Target, DUF397 domain-containing protein: MHHPIRNGIPSRNLGARGWTKPWSDDAGGACVEVKKLADGRVAVRQSTDPDGPALVFTPHEMTSFVTGVKAGDADFLL

Starting binder: SKKVKKIEEIMARIANDPEITREEALKGFKEIQEILKSSPEIPERERRYLQTKLLMLLMAFPAGNREAMQVVLNS

Here is the predicted structure of the unmutated complex.
């Protein structure tokens, strides 16, 4: 059965391998996990919901996020 | 809880208001984080879940990815 890779795809349909936690300690609990897809897009999920929906970002969208972080848009997290 | 409902209302405004400005959205993100910090009654696992939702929403917002924001909102 085919599952188009787009926002909301169940994370289990992207496979169990290749998910990493680039921004958090492995202390348990909720965190963001990311997986680089074969076509260069990035999937993002909740670590505590590995069967739940993933977000799917293009390289450009990831650049927009990183640019905002560099501009201070994520400083409220500190 | 009332604090969690307030957080969800702010997230919904950010995700659903097509005219929201970057400054207004950042104010909303900041307000959510302040509620999380000041609400010891929220269990730690739920707090981390909401913080992760907040980060995912922040990841989707700069490019205007409304579809991604709706996925976060409904998760």
């Amino acid at each position: 059965m085919h599952h188009p890779i787009r926002n909301g795809i169940p994370s289990r349909n992207l496979g169990a391998r290749g998910w990493t936690k680039p921004w958090s300690d492995d202390a348990g609990g909720a965190c963001v996990e990311v997986k680089k897809l074969a076509d260069g897009r990035v999937a993002v999920r909740q670590s505590t919901d590995p069967d739940g929906p993933a977000l799917v970002f293009t390289p450009h969208e990831m650049t927009s996020f990183v640019t905002g972080v560099k501009a201070g848009d994520a400083d409220f997290l500190l | 809880s009332k604090k969690v409902k307030k957080i969800e209302e702010i997230m919904a405004r950010i995700a659903n208001d097509p005219e929201i400005t970057r400054e207004e959205a950042l104010k909303g993100f900041k307000e959510i984080q302040e509620i999380l910090k000041s609400s010891p009654e929220i269990p730690e696992r739920e707090r981390r879940y909401l913080q992760t939702k907040l980060l995912m929403l922040l990841m989707a917002f700069p490019a205007g990815n409304r579809e991604a924001m709706q996925v976060v909102l409904n998760s």

All structures and binding outcomes here come from computation, not experiment.

## Variant 1: A63M and A68R

With A63M and A68R, the binder ranked worse than the starting design, the first parent sequence. Binder A63, in helix 3, had rested against target E61, while A68, in helix 4, had only grazed target N7, L55 and F57. The longer side chains may have crowded these sites, but no reliable pose emerged to show it.

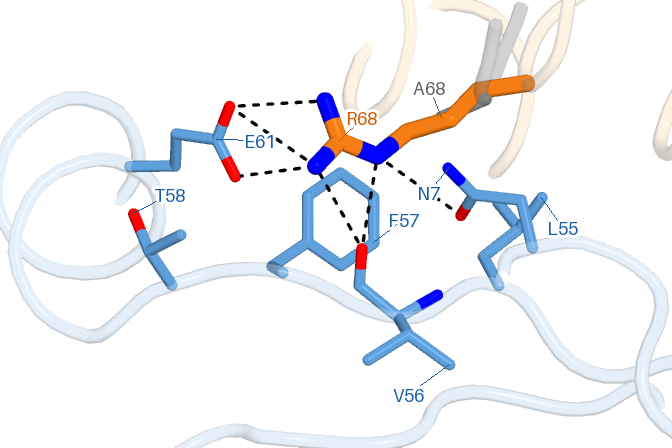
A68R near target N7, L55, F57 and E61, with the old side chain gray, the new one orange and target residues blue. Each close-up shows one of several predicted models, with close polar atoms joined by dashes; the description keeps to bonds found in a majority of the models.

## Variant 2: F29Y and L58E

F29Y with L58E was predicted to bind worse. Binder F29, in helix 2, had leaned on target F76, and L58, in helix 3, on target F65, A74 and F76. Both replacements brought polar groups to a hydrophobic patch, a plausible cost, though the variant's placement was uncertain.

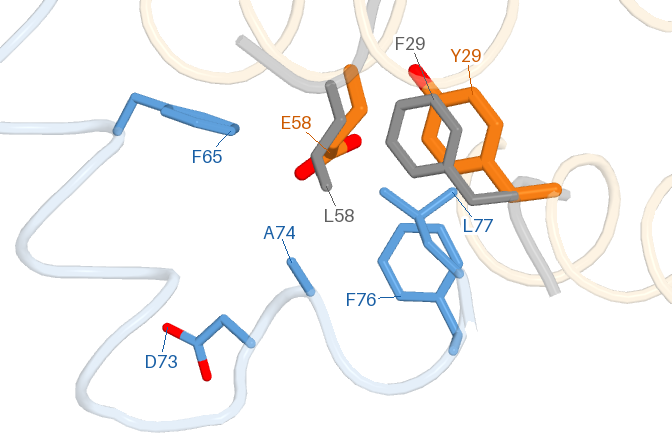
L58E and F29Y beside target F65, A74 and F76.

## Variant 3: R22M and A68T

Combining R22M and A68T scored far below the parent sequence. Methionine could not keep the salt bridge from binder R22 to target D73, and threonine added a branch near target L55 and F57. With no dependable pose, the two effects could not be separated.

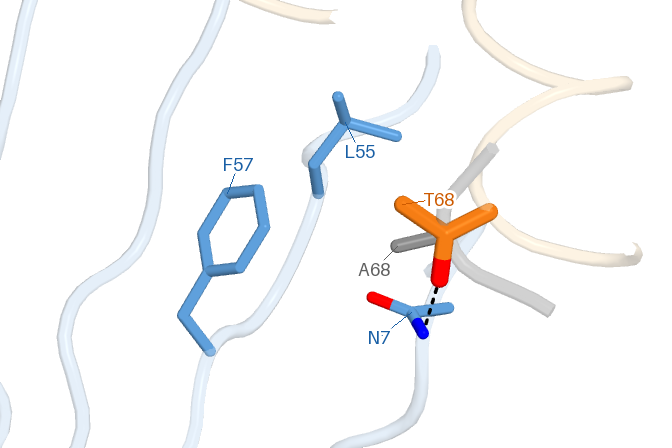
A68T near target N7, L55 and F57.

## Variant 4: K30I and L54K

The variant carrying K30I and L54K was less likely to bind, by the model. Binder I30 still touched target F76, as the lysine had, but K54 contacted target L77 where the leucine had met F76. Binder L26, Q33 and L58 lost contact with target D73, F76 and F65, respectively. A charge beside this hydrophobic stretch may have unsettled the packing.

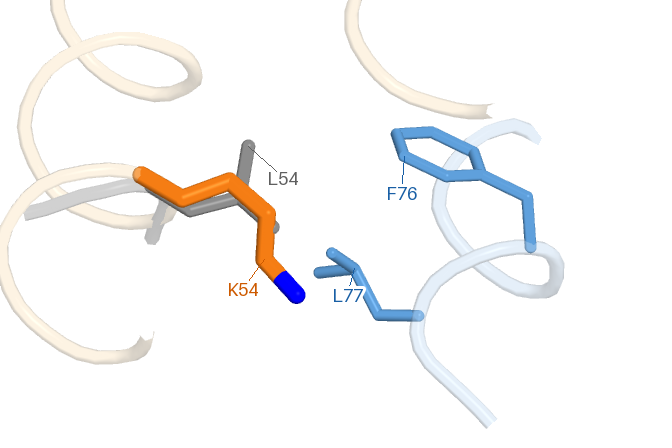
L54K beside target F76 and L77.

## Variant 5: N65Q and V71A

N65Q and V71A together ranked far worse. Binder N65, in the loop before helix 4, had hydrogen-bonded to target E61, and V71 had nestled against target N7, G8, P53 and L55. Glutamine may have shifted the amide out of position and alanine left a gap, but the complex was not modelled with confidence.

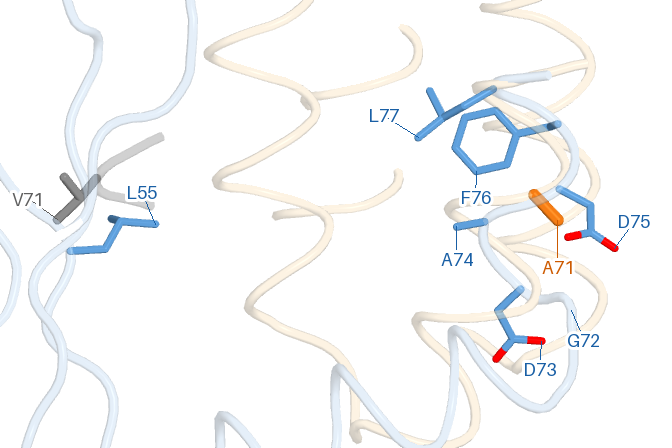
V71A, with the variant laid onto the earlier design's pose and target L55, F76 and L77 among the residues drawn.

## Variant 6: Q51R and A63G

The pair Q51R and A63G was predicted to bind better and became the parent sequence. Neither residue at binder position 51 held a steady contact, and G63 only brushed target E61 and S64, where alanine had pressed on E61. The gains lay nearby: binder N65 hydrogen-bonded to the target V56 backbone and met F57, while binder A68 settled against target L55. Glycine may have let the adjoining loop approach more closely, although neither replacement was tested alone.

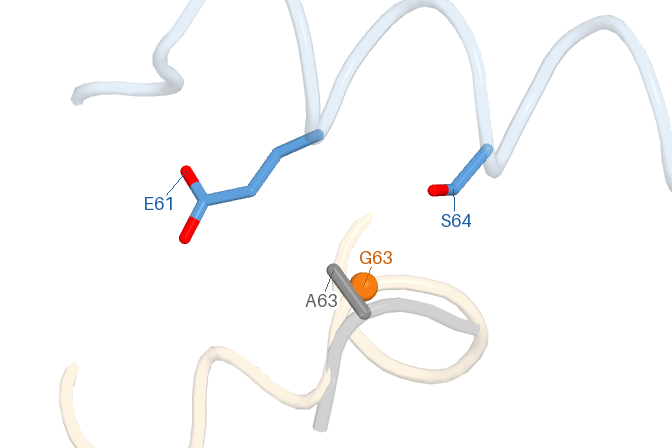
A63G next to target E61 and S64.

## Variant 7: L58V

L58V alone left the binder far less likely to bind, by the model. Leucine had spanned target F65, A74 and F76, but valine reached only F76. Binder M56 also lost target R45, and binder N65 its hydrogen bond to the target V56 backbone. Taken with the earlier glutamate, this suggested that the site needed reach as well as hydrophobicity.

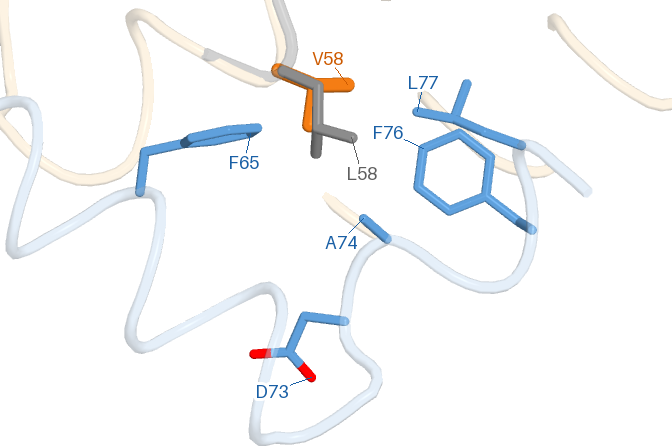
L58V among target F65, A74 and F76.

## Variant 8: L54Y and V71I

L54Y plus V71I scored far below the parent sequence. Both enlarged side chains already in contact: binder L54 with target F76, and binder V71 with target N7, G8, P53 and L55. Crowding was possible at either site, but no convincing pose was found.

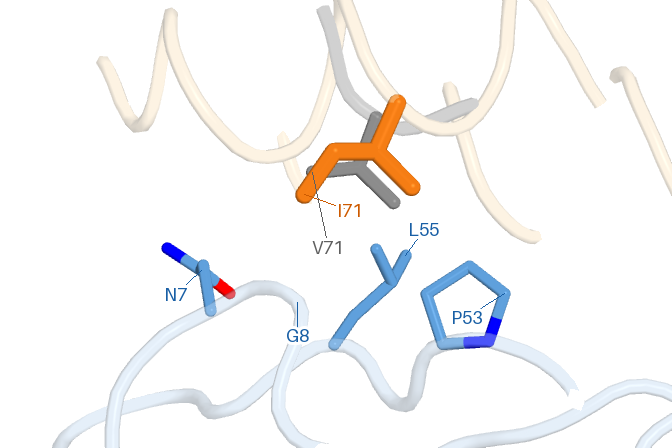
V71I beside target N7, G8, P53 and L55.

## Variant 9: K30L

The single replacement K30L was predicted to bind far worse. Binder K30 had lain against target F76, and the variant could not be placed reliably. Leucine would ordinarily suit an aromatic neighbor, and isoleucine had kept this contact in variant 4, so the contacts did not explain the drop.

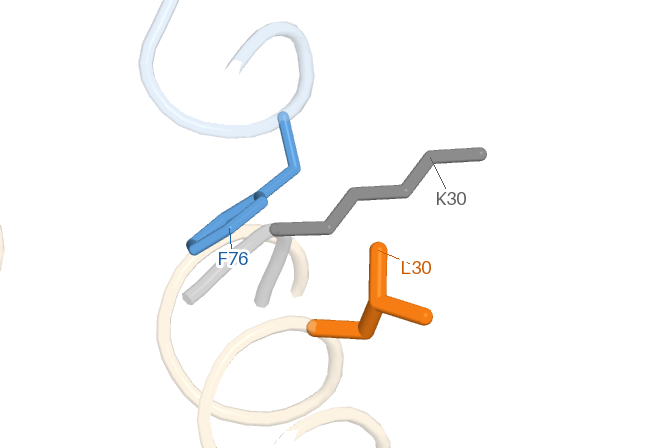
K30L next to target F76.

## Variant 10: L55E

Binder L55E ranked better and was carried forward. The leucine, in helix 3, had packed against target V32; glutamate instead hydrogen-bonded to target W23, whose indole NH is a natural partner for a carboxylate. Binder R51 also came to rest on target L77. These gains apparently outweighed contacts lost between binder M56 and target V32 and Q46, and between binder L58 and target F65.

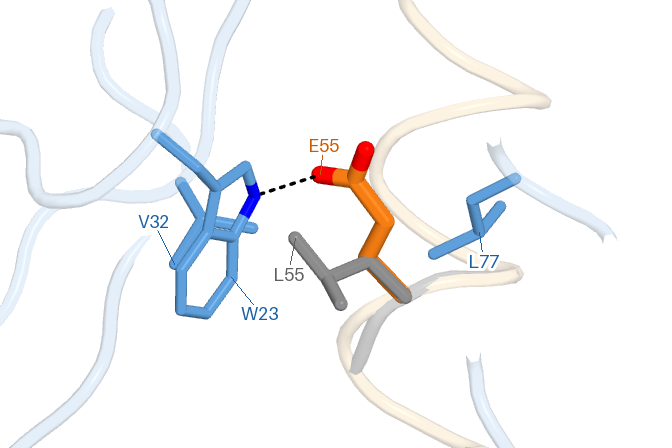
Binder L55E near target W23, V32 and L77.

## Variant 11: A68N

With A68N, the variant scored far below the new parent sequence. Binder A68 had sat against target L55 and F57. Asparagine touched target N7 and L55 and hydrogen-bonded to the V56 backbone, while binder N65 lost its own bond to that backbone and its contact with F57. Binder R51 gained a hydrogen bond to the target L77 backbone, evidently too little to compensate. The larger residue seemed to displace N65, consistent with the poor showing of variants carrying arginine or threonine here.

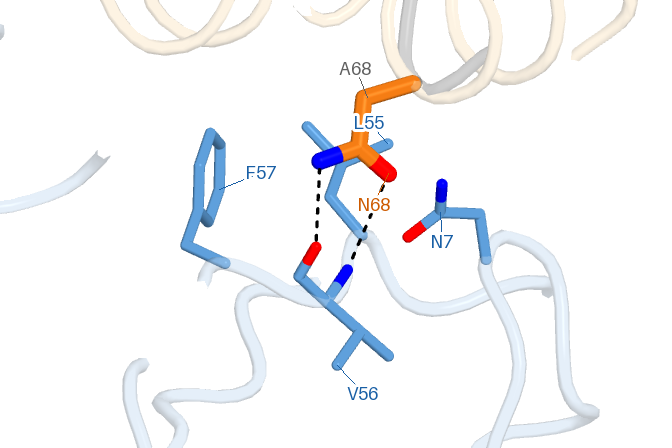
A68N among target N7, L55, V56 and F57.

## Variant 12: R51Q and A60S

R51Q with A60S was far less likely to bind, by the model, and gave no trustworthy pose. The first replacement removed the binder arginine lying on target L77; the second added a hydroxyl where binder A60 had met the ring of target F57. Either could have been costly.

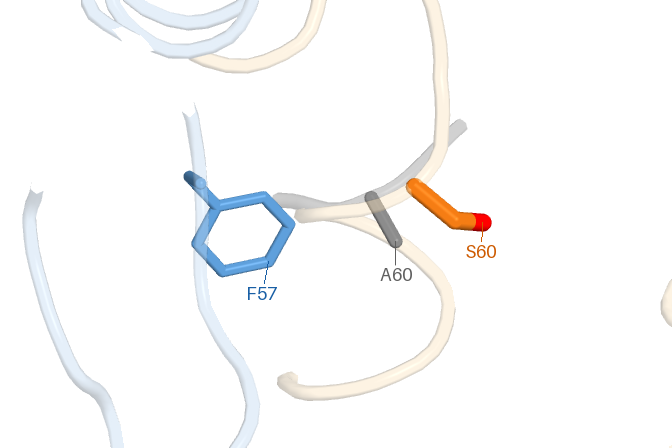
A60S near target F57, with the variant laid onto the earlier design's pose.

## Variant 13: Y49H and G63A

Y49H and G63A together ranked worse. Binder H49 hydrogen-bonded to target Q46, against which tyrosine had packed, and the restored A63 again pressed on target E61. Binder N65 lost target F57 and its bond to the V56 backbone. This reversal of gains from variant 6 supported the idea that glycine made room for the loop, though histidine may have contributed to the decline.

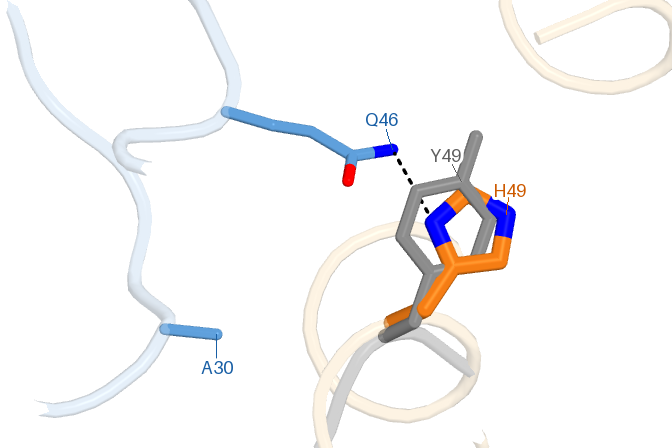
Y49H beside target A30 and Q46.

## Variant 14: L26M and P62L

Introducing L26M and P62L made the binder more likely to bind, by the model, and both entered the parent sequence. Binder M26 kept leucine's contact with target D73 and also reached F76. Binder L62 lay against target F65, G68 and D73, where proline had met S64 and F65. Elsewhere, binder R51 hydrogen-bonded to the target L77 backbone, and binder T52 and L54 gained target A30 and L77, respectively, while binder A68 lost target F57. Longer nonpolar side chains probably filled this surface better, and removing proline may have regularized helix 3, but the credit could not be divided.

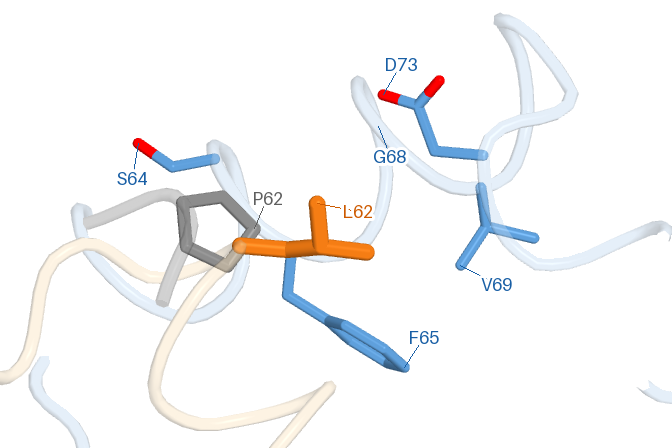
P62L beside target S64, F65, G68 and D73.

## Variant 15: T52S and A68V

T52S combined with A68V was predicted to bind far worse. Binder T52 had hydrogen-bonded to the backbone of target A30 and C31 and fitted against those residues, V32 and Q46. Serine merely skimmed A30 and Q46, suggesting that threonine's methyl helped seat its hydroxyl. Binder V68 added target N7 and F57 to alanine's contact with L55, but binder N65 lost its hydrogen bonds to target N7 and the V56 backbone, echoing the disruption seen with A68N.

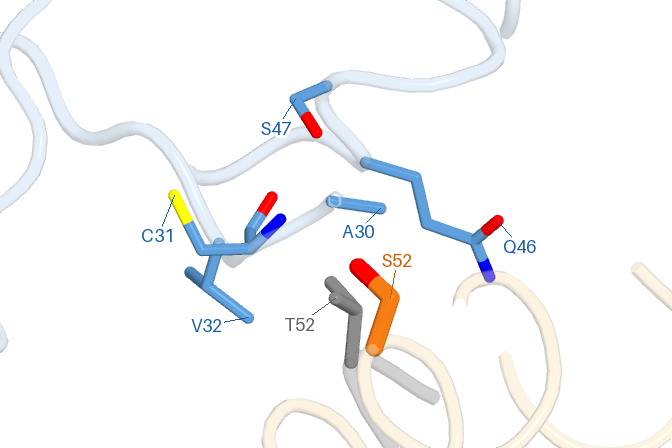
T52S near target A30, C31, V32 and Q46.

## Variant 16: Y49I and M56P

The replacements Y49I and M56P ranked far worse. Binder I49 kept no steady contact in place of tyrosine's with target Q46. Binder M56 had stretched across target V44, R45, Q46 and L55, whereas proline scarcely reached V32, Q46 and L55. Binder R48 and R51 also let go of target G29 and L77, respectively. Proline probably both emptied the site and distorted helix 3.

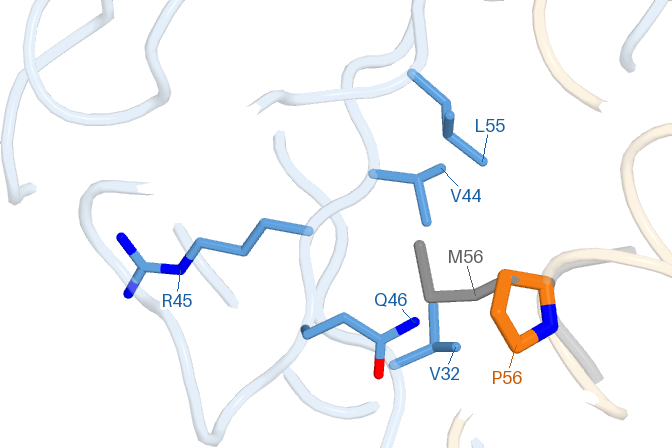
M56P facing target V32, V44, R45, Q46 and L55.

## Variant 17: E55P and A60K

A variant with E55P and A60K scored far below the parent sequence. Proline removed the binder carboxylate that had bonded to target W23 and risked kinking helix 3, while lysine put a long, charged chain where alanine had met target F57. Lacking a credible pose, both explanations remained tentative.

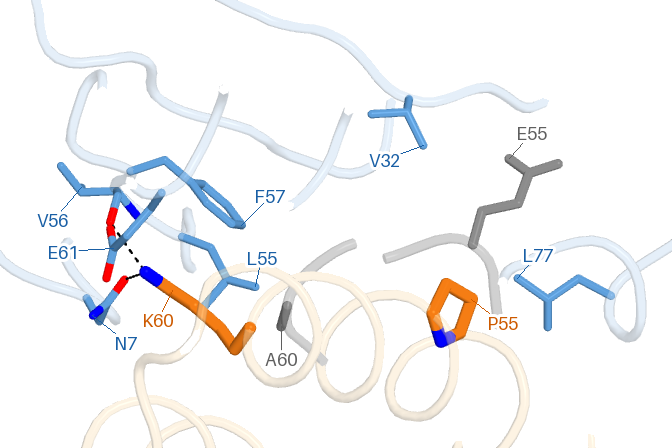
A60K and E55P near target V32, L55 and F57.

## Variant 18: Q33Y

Q33Y ranked about the same as the parent sequence and was not kept. In helix 2, binder Y33 retained glutamine's contact with target F76, added L77 and hydrogen-bonded to the L77 backbone. However, binder R51 lost its bond to that backbone, and both it and L54 stopped touching target L77. Tyrosine appeared simply to take over its neighbors' role.

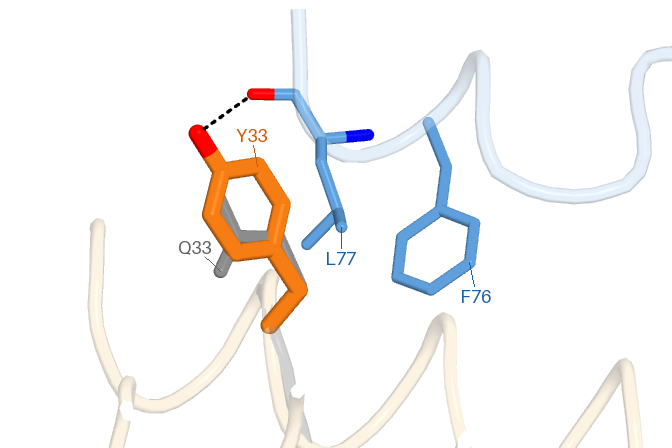
Q33Y beside target F76 and L77.

## Variant 19: T52N and V71W

T52N with V71W was predicted to bind worse. Binder N52 only grazed target Q46, giving up threonine's hydrogen bonds to the target A30 and C31 backbone. Binder W71 kept target N7, G8 and P53 but lost L55. Binder L62 gained a backbone hydrogen bond with target F65, while binder R48, Y49 and M56 lost target G29, Q46 and R45, respectively. The pattern suggested a shifted helix 3, with neither replacement isolated as the cause.

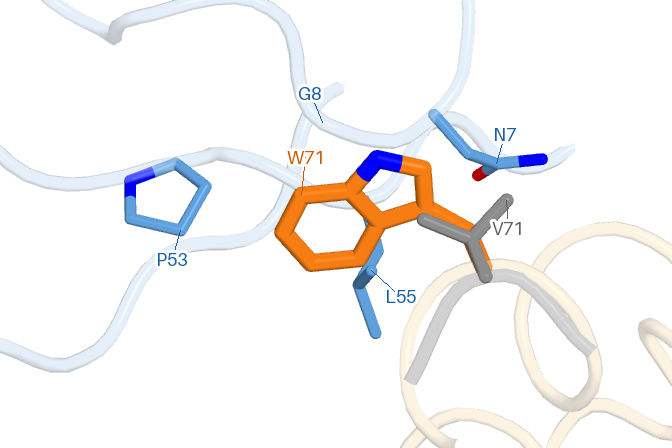
V71W near target N7, G8, P53 and L55, with the old binder laid onto the new pose.

## Final design

The best design was variant 14, which carried L26M, Q51R, L55E, P62L and A63G. It ranked far better than the start and had a confidently predicted interface.

Final binder: SKKVKKIEEIMARIANDPEITREEAMKGFKEIQEILKSSPEIPERERRYLRTKLEMLLMAFLGGNREAMQVVLNS

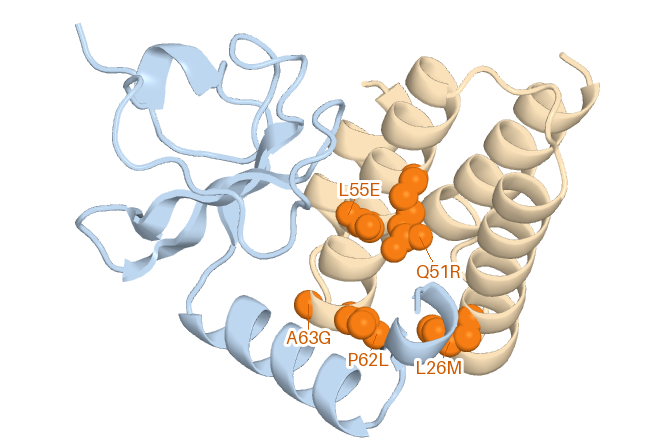
The final complex, with the target pale blue, the binder pale orange and side chains differing from the start shown as orange spheres.

## What the predictions favored

The predictions favored long nonpolar side chains along the helical surface from target F65 to L77. Binder M26, F29, L54, L58 and L62 covered it, with R22 pairing with target D73 and R51 reaching the L77 backbone. Shortening binder L58 or exchanging K30 for leucine was enough for a large predicted loss, while tyrosine at position 33 brought no net gain.

Against the target's strands and adjoining loops, they favored flexible methionines at binder positions 56 and 59, alongside well-placed polar groups: T52 for the target A30 and C31 backbone, E55 for target W23, and N65 for target N7, E61 and the V56 backbone. L55E was the only improvement traced to a single replacement.

Small residues were preferred around the end of helix 3 and in helix 4, with binder A60, G63, A68 and V71 outranking the alternatives tried, mostly in paired replacements. The predictions argued against adding bulk that displaced binder N65, placing charge at binder positions 54 or 58, and putting proline in the middle of helix 3.